The target was a bacterial ferredoxin with the sequence: MRGGDFEERSVGELRVRIDRTLCVGFGDCITEAPEAFVLDEGGTAVFVKPDAVERERLLRACDCCPVDAITVWNADGTQIVPAACEQVP

The starting binder, a minibinder of 90 residues, had the sequence: SMSPAEKFRKKLSLFKEIVKMFLEELEEELPEQVKEVKKKGDKMTVDELKEMLEKAREAVKSERAKRKLRKMIRAAEQLQEEERELAAQQ

Computed backbone of the complex, before any changes:
């Protein structure tokens, strides 16, 4: 199930991916960034206008997911959310 | 399209699976919790799941793991609220 079912967008230099097999629909990302995310009919987060959200707020919204369903990479391919080793800001 | 109750059951079932996977990654620190989640599986109630996550948070030493467990506990609290709201609509 994992790895093939995702929704992805480029947002400036960031690449943001929602893993639809992990997204449970808690809505933390939507609460933090309602301009960027909405729940579809299946209860999974999908993108709306993630580029309308300031970068720091977008990253916070992605990082608050309790199941880490959202991954963010920067332009050089470095994973920013979740951190590859330790969760640090 | 799914009913609200069916959406809740799907959400809870998926959350349990994700919690199980995370706890298994930490089995060295959390052998009791891994045993419990494997034994109860889908039969675990939201209240039981939250209680198990709270015990897991106390047992792990890593701040990374504590932070993620705190987020999972908050998610379990949200599920408790949703369950109550569904019951109130019945």
């Amino acid at each position: 199930m994992r790895g093939g079912d995702f929704e992805e967008r480029s947002v400036g230099e960031l690449r943001v991916r929602i893993d639809r097999t992990l997204c449970v629909g808690f809505g933390d990302c939507i609460t933090e960034a309602p301009e960027a995310f909405v729940l579809d009919e299946g209860g999974t987060a999908v993108f709306v206008k993630p580029d309308a959200v300031e970068r720091e707020r977008l990253l916070r919204a992605c990082d608050c997911c309790p199941v880490d369903a959202i991954t963010v990479w920067n332009a050089d391919g470095t994973q920013i959310v979740p951190a590859a080793c330790e969760q640090v800001p | 399209s799914m009913s609200p109750a069916e959406k809740f059951r799907k959400k809870l079932s998926l959350f349990k699976e994700i919690v199980k996977m995370f706890l298994e990654e930490l089995e060295e620190e959390l052998p009791e919790q891994v045993k419990e989640v494997k034994k109860k599986g889908d039969k675990m109630t939201v209240d039981e799941l939250k209680e198990m996550l709270e015990k897991a948070r106390e047992a792990v030493k890593s701040e990374r793991a504590k932070r993620k467990l705190r987020k999972m506990i908050r998610a379990a609290e949200q599920l408790q609220e949703e369950e109550r709201e569904l019951a109130a609509q019945q």

Binding was never measured, and all structures and outcomes described here are computational predictions.

Introducing leucine in place of Ala75, on helix 4 of the binder, greatly lowered its predicted affinity for the target. The alanine had rested against the target's Phe26 and Pro66, whereas the leucine design could not be placed on the target with confidence. This suggested little room for a larger side chain, and the starting binder remained the baseline.

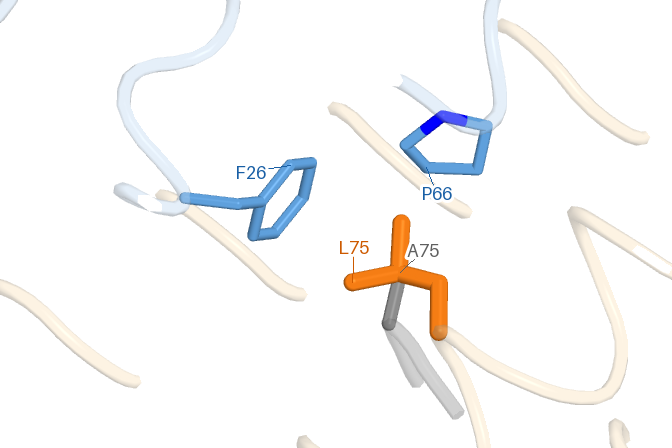
Leucine (orange) in place of Ala75 (gray), with the target's Phe26 and Pro66 (blue). These views use one predicted model apiece and draw its polar contacts as dashes; the text counts only contacts that most of the models share.

With tyrosine in place of Leu14, on helix 1, predicted affinity diminished versus the baseline. The leucine had made a nonpolar contact with the target's Val24, and no reliable binding arrangement emerged for the tyrosine design. The ring may have fitted this surface less well, and leucine was retained.

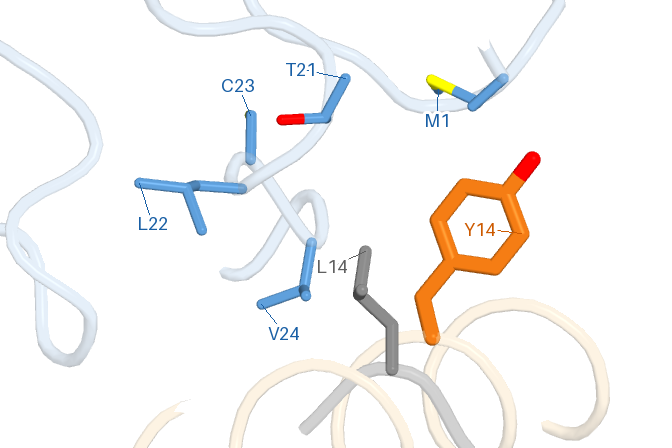
Tyrosine in place of Leu14, with target residues Thr21 to Val24.

Introducing glycine in place of Ala75 greatly increased the binder's computed affinity. Glycine only grazed the target's Phe26 and Pro66, but salt bridges appeared from binder Arg70 to target Glu86 and from binder Lys71 to target Asp63, although Lys71 lost its hydrogen bond to the target backbone at Cys65. Removing the methyl group plausibly let helix 4 settle into a better position for these charge pairs. This design became the baseline.

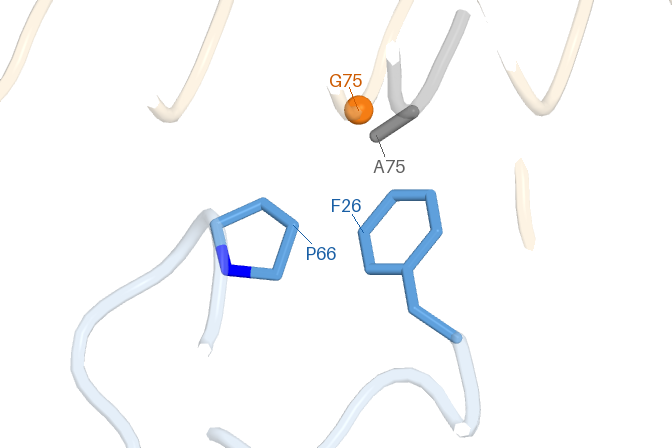
Glycine in place of Ala75, with the target's Phe26 and Pro66.

Relative to that baseline, histidine in place of Arg67, on helix 4, made the modelled interaction weaker. The arginine had formed salt bridges with the target's Asp63 and Glu86, hydrogen-bonded to the Ala83 backbone and lain against Ala83 and Cys85. Histidine, shorter and mostly uncharged, offered only a hydrogen bond to Asp63. The binder's Arg70 also lost its bridge to Glu86, and new packing by its Lys11 and Lys71 apparently did not compensate. The change was dropped.

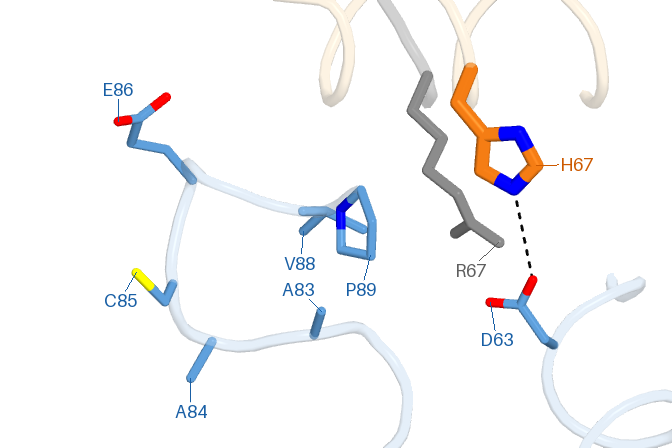
Histidine in place of Arg67, with the target's Asp63 and Ala83 to Glu86.

With isoleucine in place of the binder's Glu63, also on helix 4, expected affinity went down. The glutamate had only brushed the target's Ala84, while isoleucine packed against the neighbouring Cys85. These contacts did not explain the decline, and glutamate was kept.

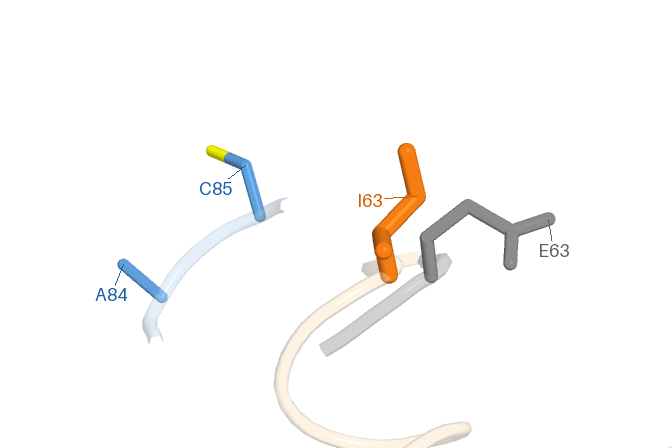
Isoleucine in place of Glu63, with the target's Ala84 and Cys85.

Introducing isoleucine in place of Arg67 lowered the binder's predicted affinity. Isoleucine made no lasting contact with the target, and the bridge from binder Arg70 to target Glu86 again disappeared. A short nonpolar side chain could not reproduce arginine's pairing with the target's Asp63 and Glu86, which probably accounted for the loss. The baseline stood.

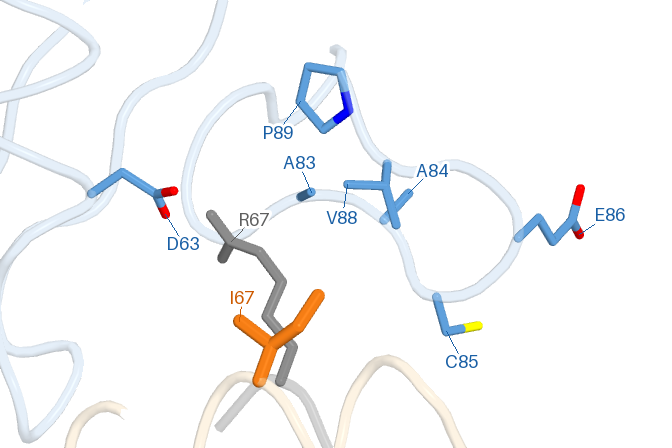
Isoleucine in place of Arg67, with the target's Asp63 and Ala83 to Glu86.

For tyrosine in place of Lys71, on helix 4, computed affinity fell far below the baseline. The lysine had paired with the target's Asp63 and Asp68, hydrogen-bonded to the Asp63 backbone and leaned on Pro66. The tyrosine design yielded no dependable complex and was set aside, its bulky, neutral ring presumably a poor match for this acidic site.

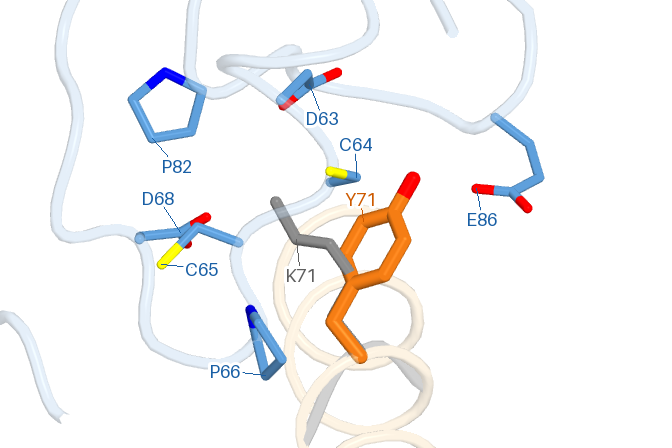
Tyrosine in place of Lys71, overlaid on the earlier design's pose, with the target's Asp63, Pro66 and Asp68.

Relative to the baseline, glutamate in place of Gln78, on helix 4, made the predicted interaction stronger. Either side chain lay against the target's Phe26, but glutamine had hydrogen-bonded to the target's Asp28, whereas glutamate brought a like charge close to it. That would ordinarily be unfavorable, so the contacts left the gain unexplained. Glu78 joined Gly75 in the baseline.

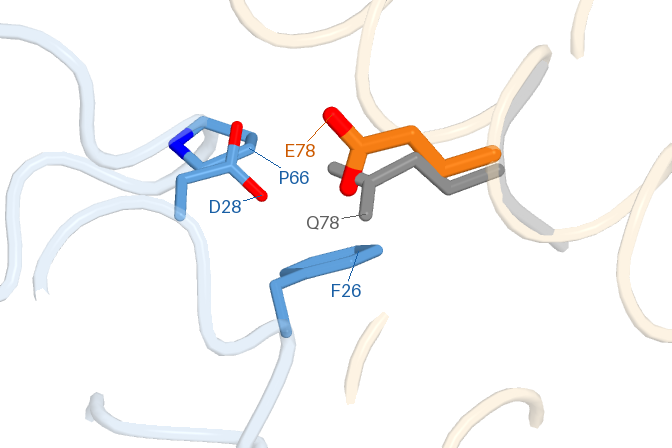
Glutamate in place of Gln78, with the target's Phe26, Asp28 and Pro66.

With alanine in place of Gly75, modelled affinity went down sharply. Glycine had sat lightly over the target's Phe26 and Pro66, and restoring the original residue in this background left the binder's placement uncertain. Even a methyl group appeared to hinder the approach of helix 4, so glycine stayed.

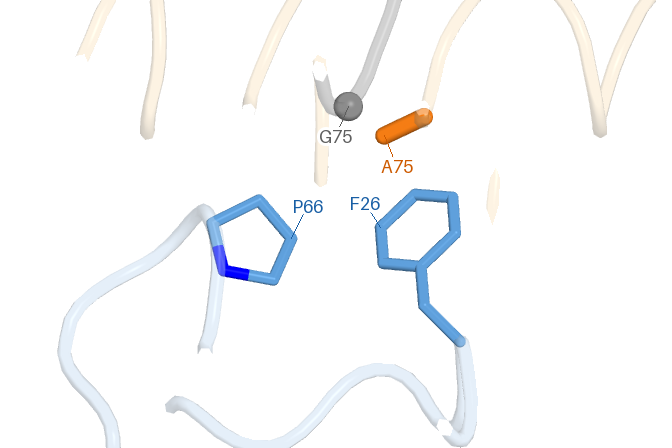
Alanine in place of Gly75, with the target's Phe26 and Pro66.

Introducing glutamate in place of Phe15, on helix 1, greatly lowered the binder's expected affinity. The phenylalanine had covered the target's Phe26 and Val67, and with glutamate no convincing complex was found. The likely cause was the loss of hydrophobic packing together with the cost of setting a charge against nonpolar side chains. The change was discarded.

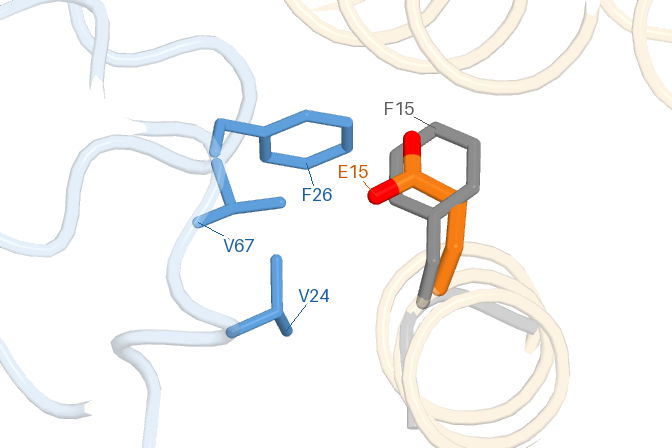
Glutamate in place of Phe15, overlaid on the earlier design's pose, with the target's Val24, Phe26 and Val67.

For alanine in place of Arg74, on helix 4, predicted affinity diminished versus the baseline. The arginine had formed a salt bridge with the target's Asp28 and a hydrogen bond to its backbone at Cys64. Alanine kept no consistent contact, and new packing of binder Arg70 against target Glu86 seemed too little to offset this. Arg74 was retained.

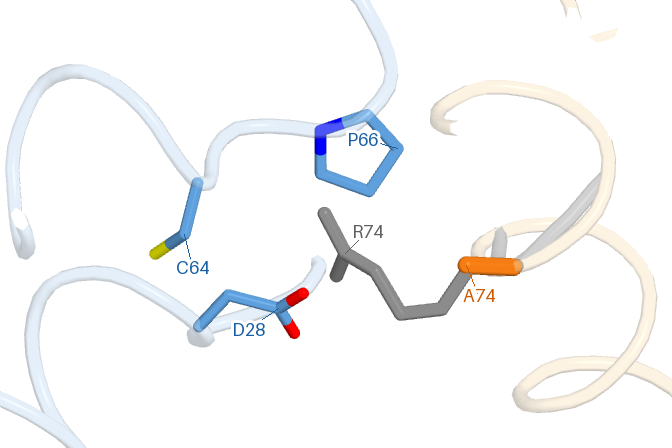
Alanine in place of Arg74, with the target's Asp28, Cys64 and Pro66.

Introducing tryptophan in place of Gly75 severely decreased the binder's computed affinity. Glycine's glancing contact with the target's Phe26 and Pro66 gave way to a design with no well-defined position on the target. The large indole ring probably could not be accommodated, and the baseline was unchanged.

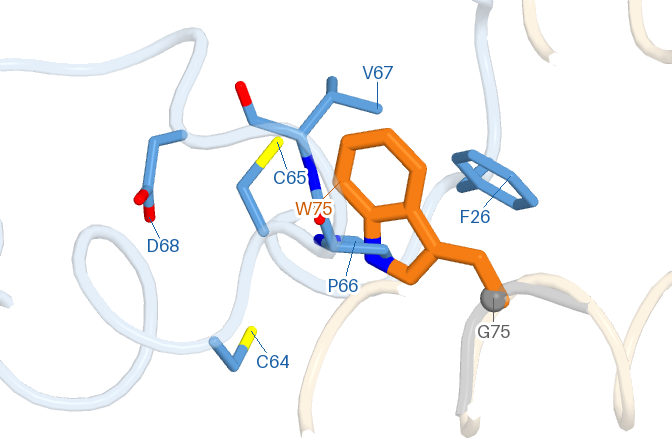
Tryptophan in place of Gly75, overlaid on the earlier design's pose, with the target's Phe26 and Cys64 to Asp68.

Relative to the baseline, serine in place of Gly75 made the modelled interaction far weaker. Although serine is small, the fit over the target's Phe26 and Pro66 was no longer reliably predicted, and glycine was kept. Alongside the alanine, leucine and tryptophan designs, this pointed to a lack of space for any side chain, polar or nonpolar.

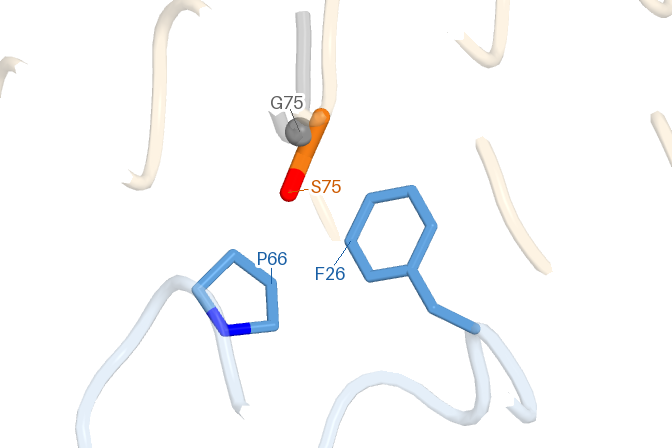
Serine in place of Gly75, with the target's Phe26 and Pro66.

With tyrosine in place of Leu14, now on the baseline carrying Gly75 and Glu78, predicted affinity went down again. This time the tyrosine preserved leucine's contact with the target's Val24 and added a hydrogen bond to the target backbone at Thr21. The contacts gave no clear reason for the decline, and the change was not adopted.

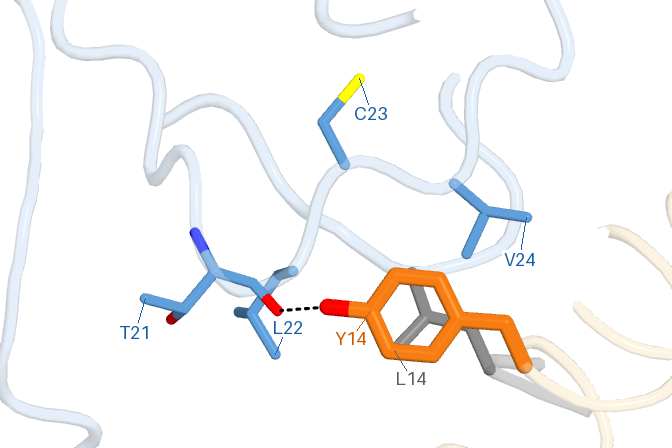
Tyrosine in place of Leu14, with the target's Thr21, Leu22, Cys23 and Val24.

Introducing lysine in place of Ile18, on helix 1, greatly lowered the binder's expected affinity. Lysine touched the same target residues as isoleucine, Leu22 and Val67. Elsewhere, binder Lys68 gained a salt bridge with target Asp68, while binder Lys71 lost its packing against target Pro66. Holding a charge against a hydrophobic patch may have outweighed the new bridge, and isoleucine stayed.

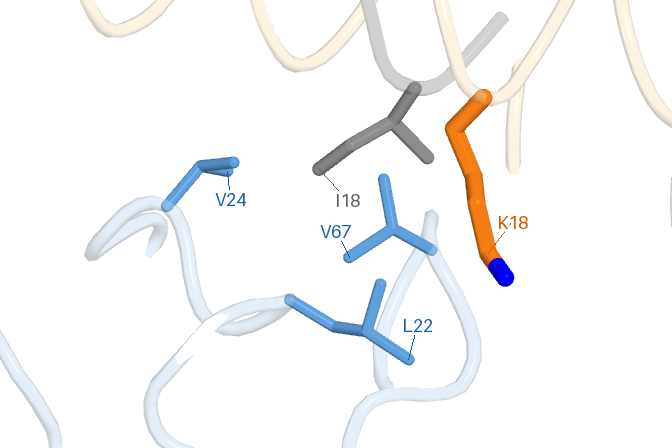
Lysine in place of Ile18, with the target's Leu22, Val24 and Val67.

For lysine in place of Leu14, computed affinity improved over the baseline. Like leucine, lysine lay against the target's Val24, but it also hydrogen-bonded to the target backbone at Arg20 and Cys23, and binder Arg64 came into contact with target Ala84. Its flexible chain probably supplied nonpolar contact while delivering an amino group to backbone carbonyls that tyrosine had not engaged. Lys14 was carried into the baseline.

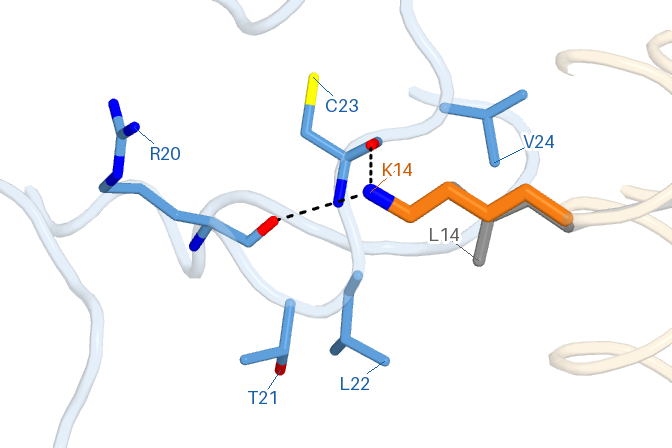
Lysine in place of Leu14, with target residues Arg20 to Val24.

Relative to this baseline, methionine in place of Arg67 made the predicted interaction weaker. Here arginine had paired with the target's Asp63, hydrogen-bonded to the Cys85 backbone and run alongside Ala83, Cys85 and Glu86. Methionine kept only the packing against Cys85, and binder Lys68 lost contact with target Asp68. As with histidine and isoleucine, the site appeared to need arginine's combination of reach and charge, and the change was dropped.

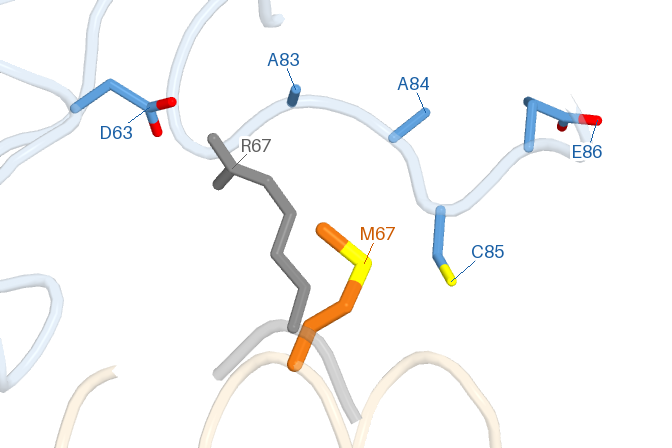
Methionine in place of Arg67, with the target's Asp63 and Ala83 to Glu86.

The best design overall carried lysine in place of Leu14, glycine in place of Ala75 and glutamate in place of Gln78. Its interface was modelled with confidence, and it was predicted to bind far better than the starting binder.

Its sequence was: SMSPAEKFRKKLSKFKEIVKMFLEELEEELPEQVKEVKKKGDKMTVDELKEMLEKAREAVKSERAKRKLRKMIRGAEELQEEERELAAQQ

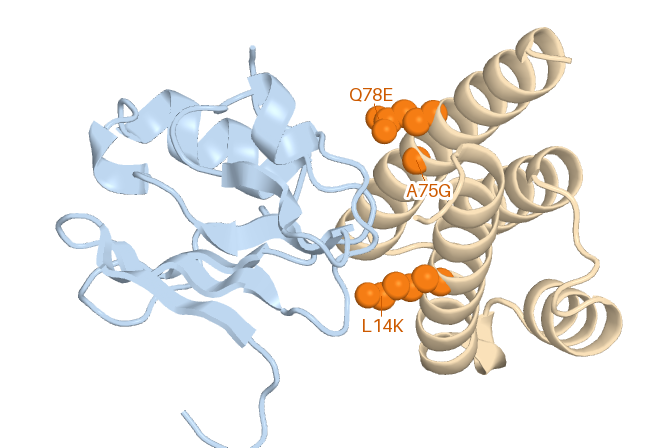
The whole final complex, with the target in pale blue, the binder in pale orange and the side chains that differ from the start as orange spheres.

Taken together, the predictions favored a binder that met this ferredoxin's nonpolar loop residues with hydrophobic side chains and its acidic residues with long, positive ones. On helix 1, this meant Phe15 and Ile18 against the patch formed by the target's Leu22, Val24, Phe26 and Val67, with Lys14 reaching the adjacent target backbone. On helix 4, it meant Arg67, Lys71 and Arg74 opposite the target's Asp63, Asp68 and Asp28, accompanied by a bridge from binder Arg70, which was never varied, to target Glu86. Binder position 75, facing the target's Phe26 and Pro66, strongly favored glycine, while position 78 favored glutamate over glutamine for reasons that remained unclear. The predictions argued against any side chain at binder position 75, the charged residues tried at 15 and 18, tyrosine at 14, isoleucine at 63, and giving up the long, basic side chains at 67, 71 and 74.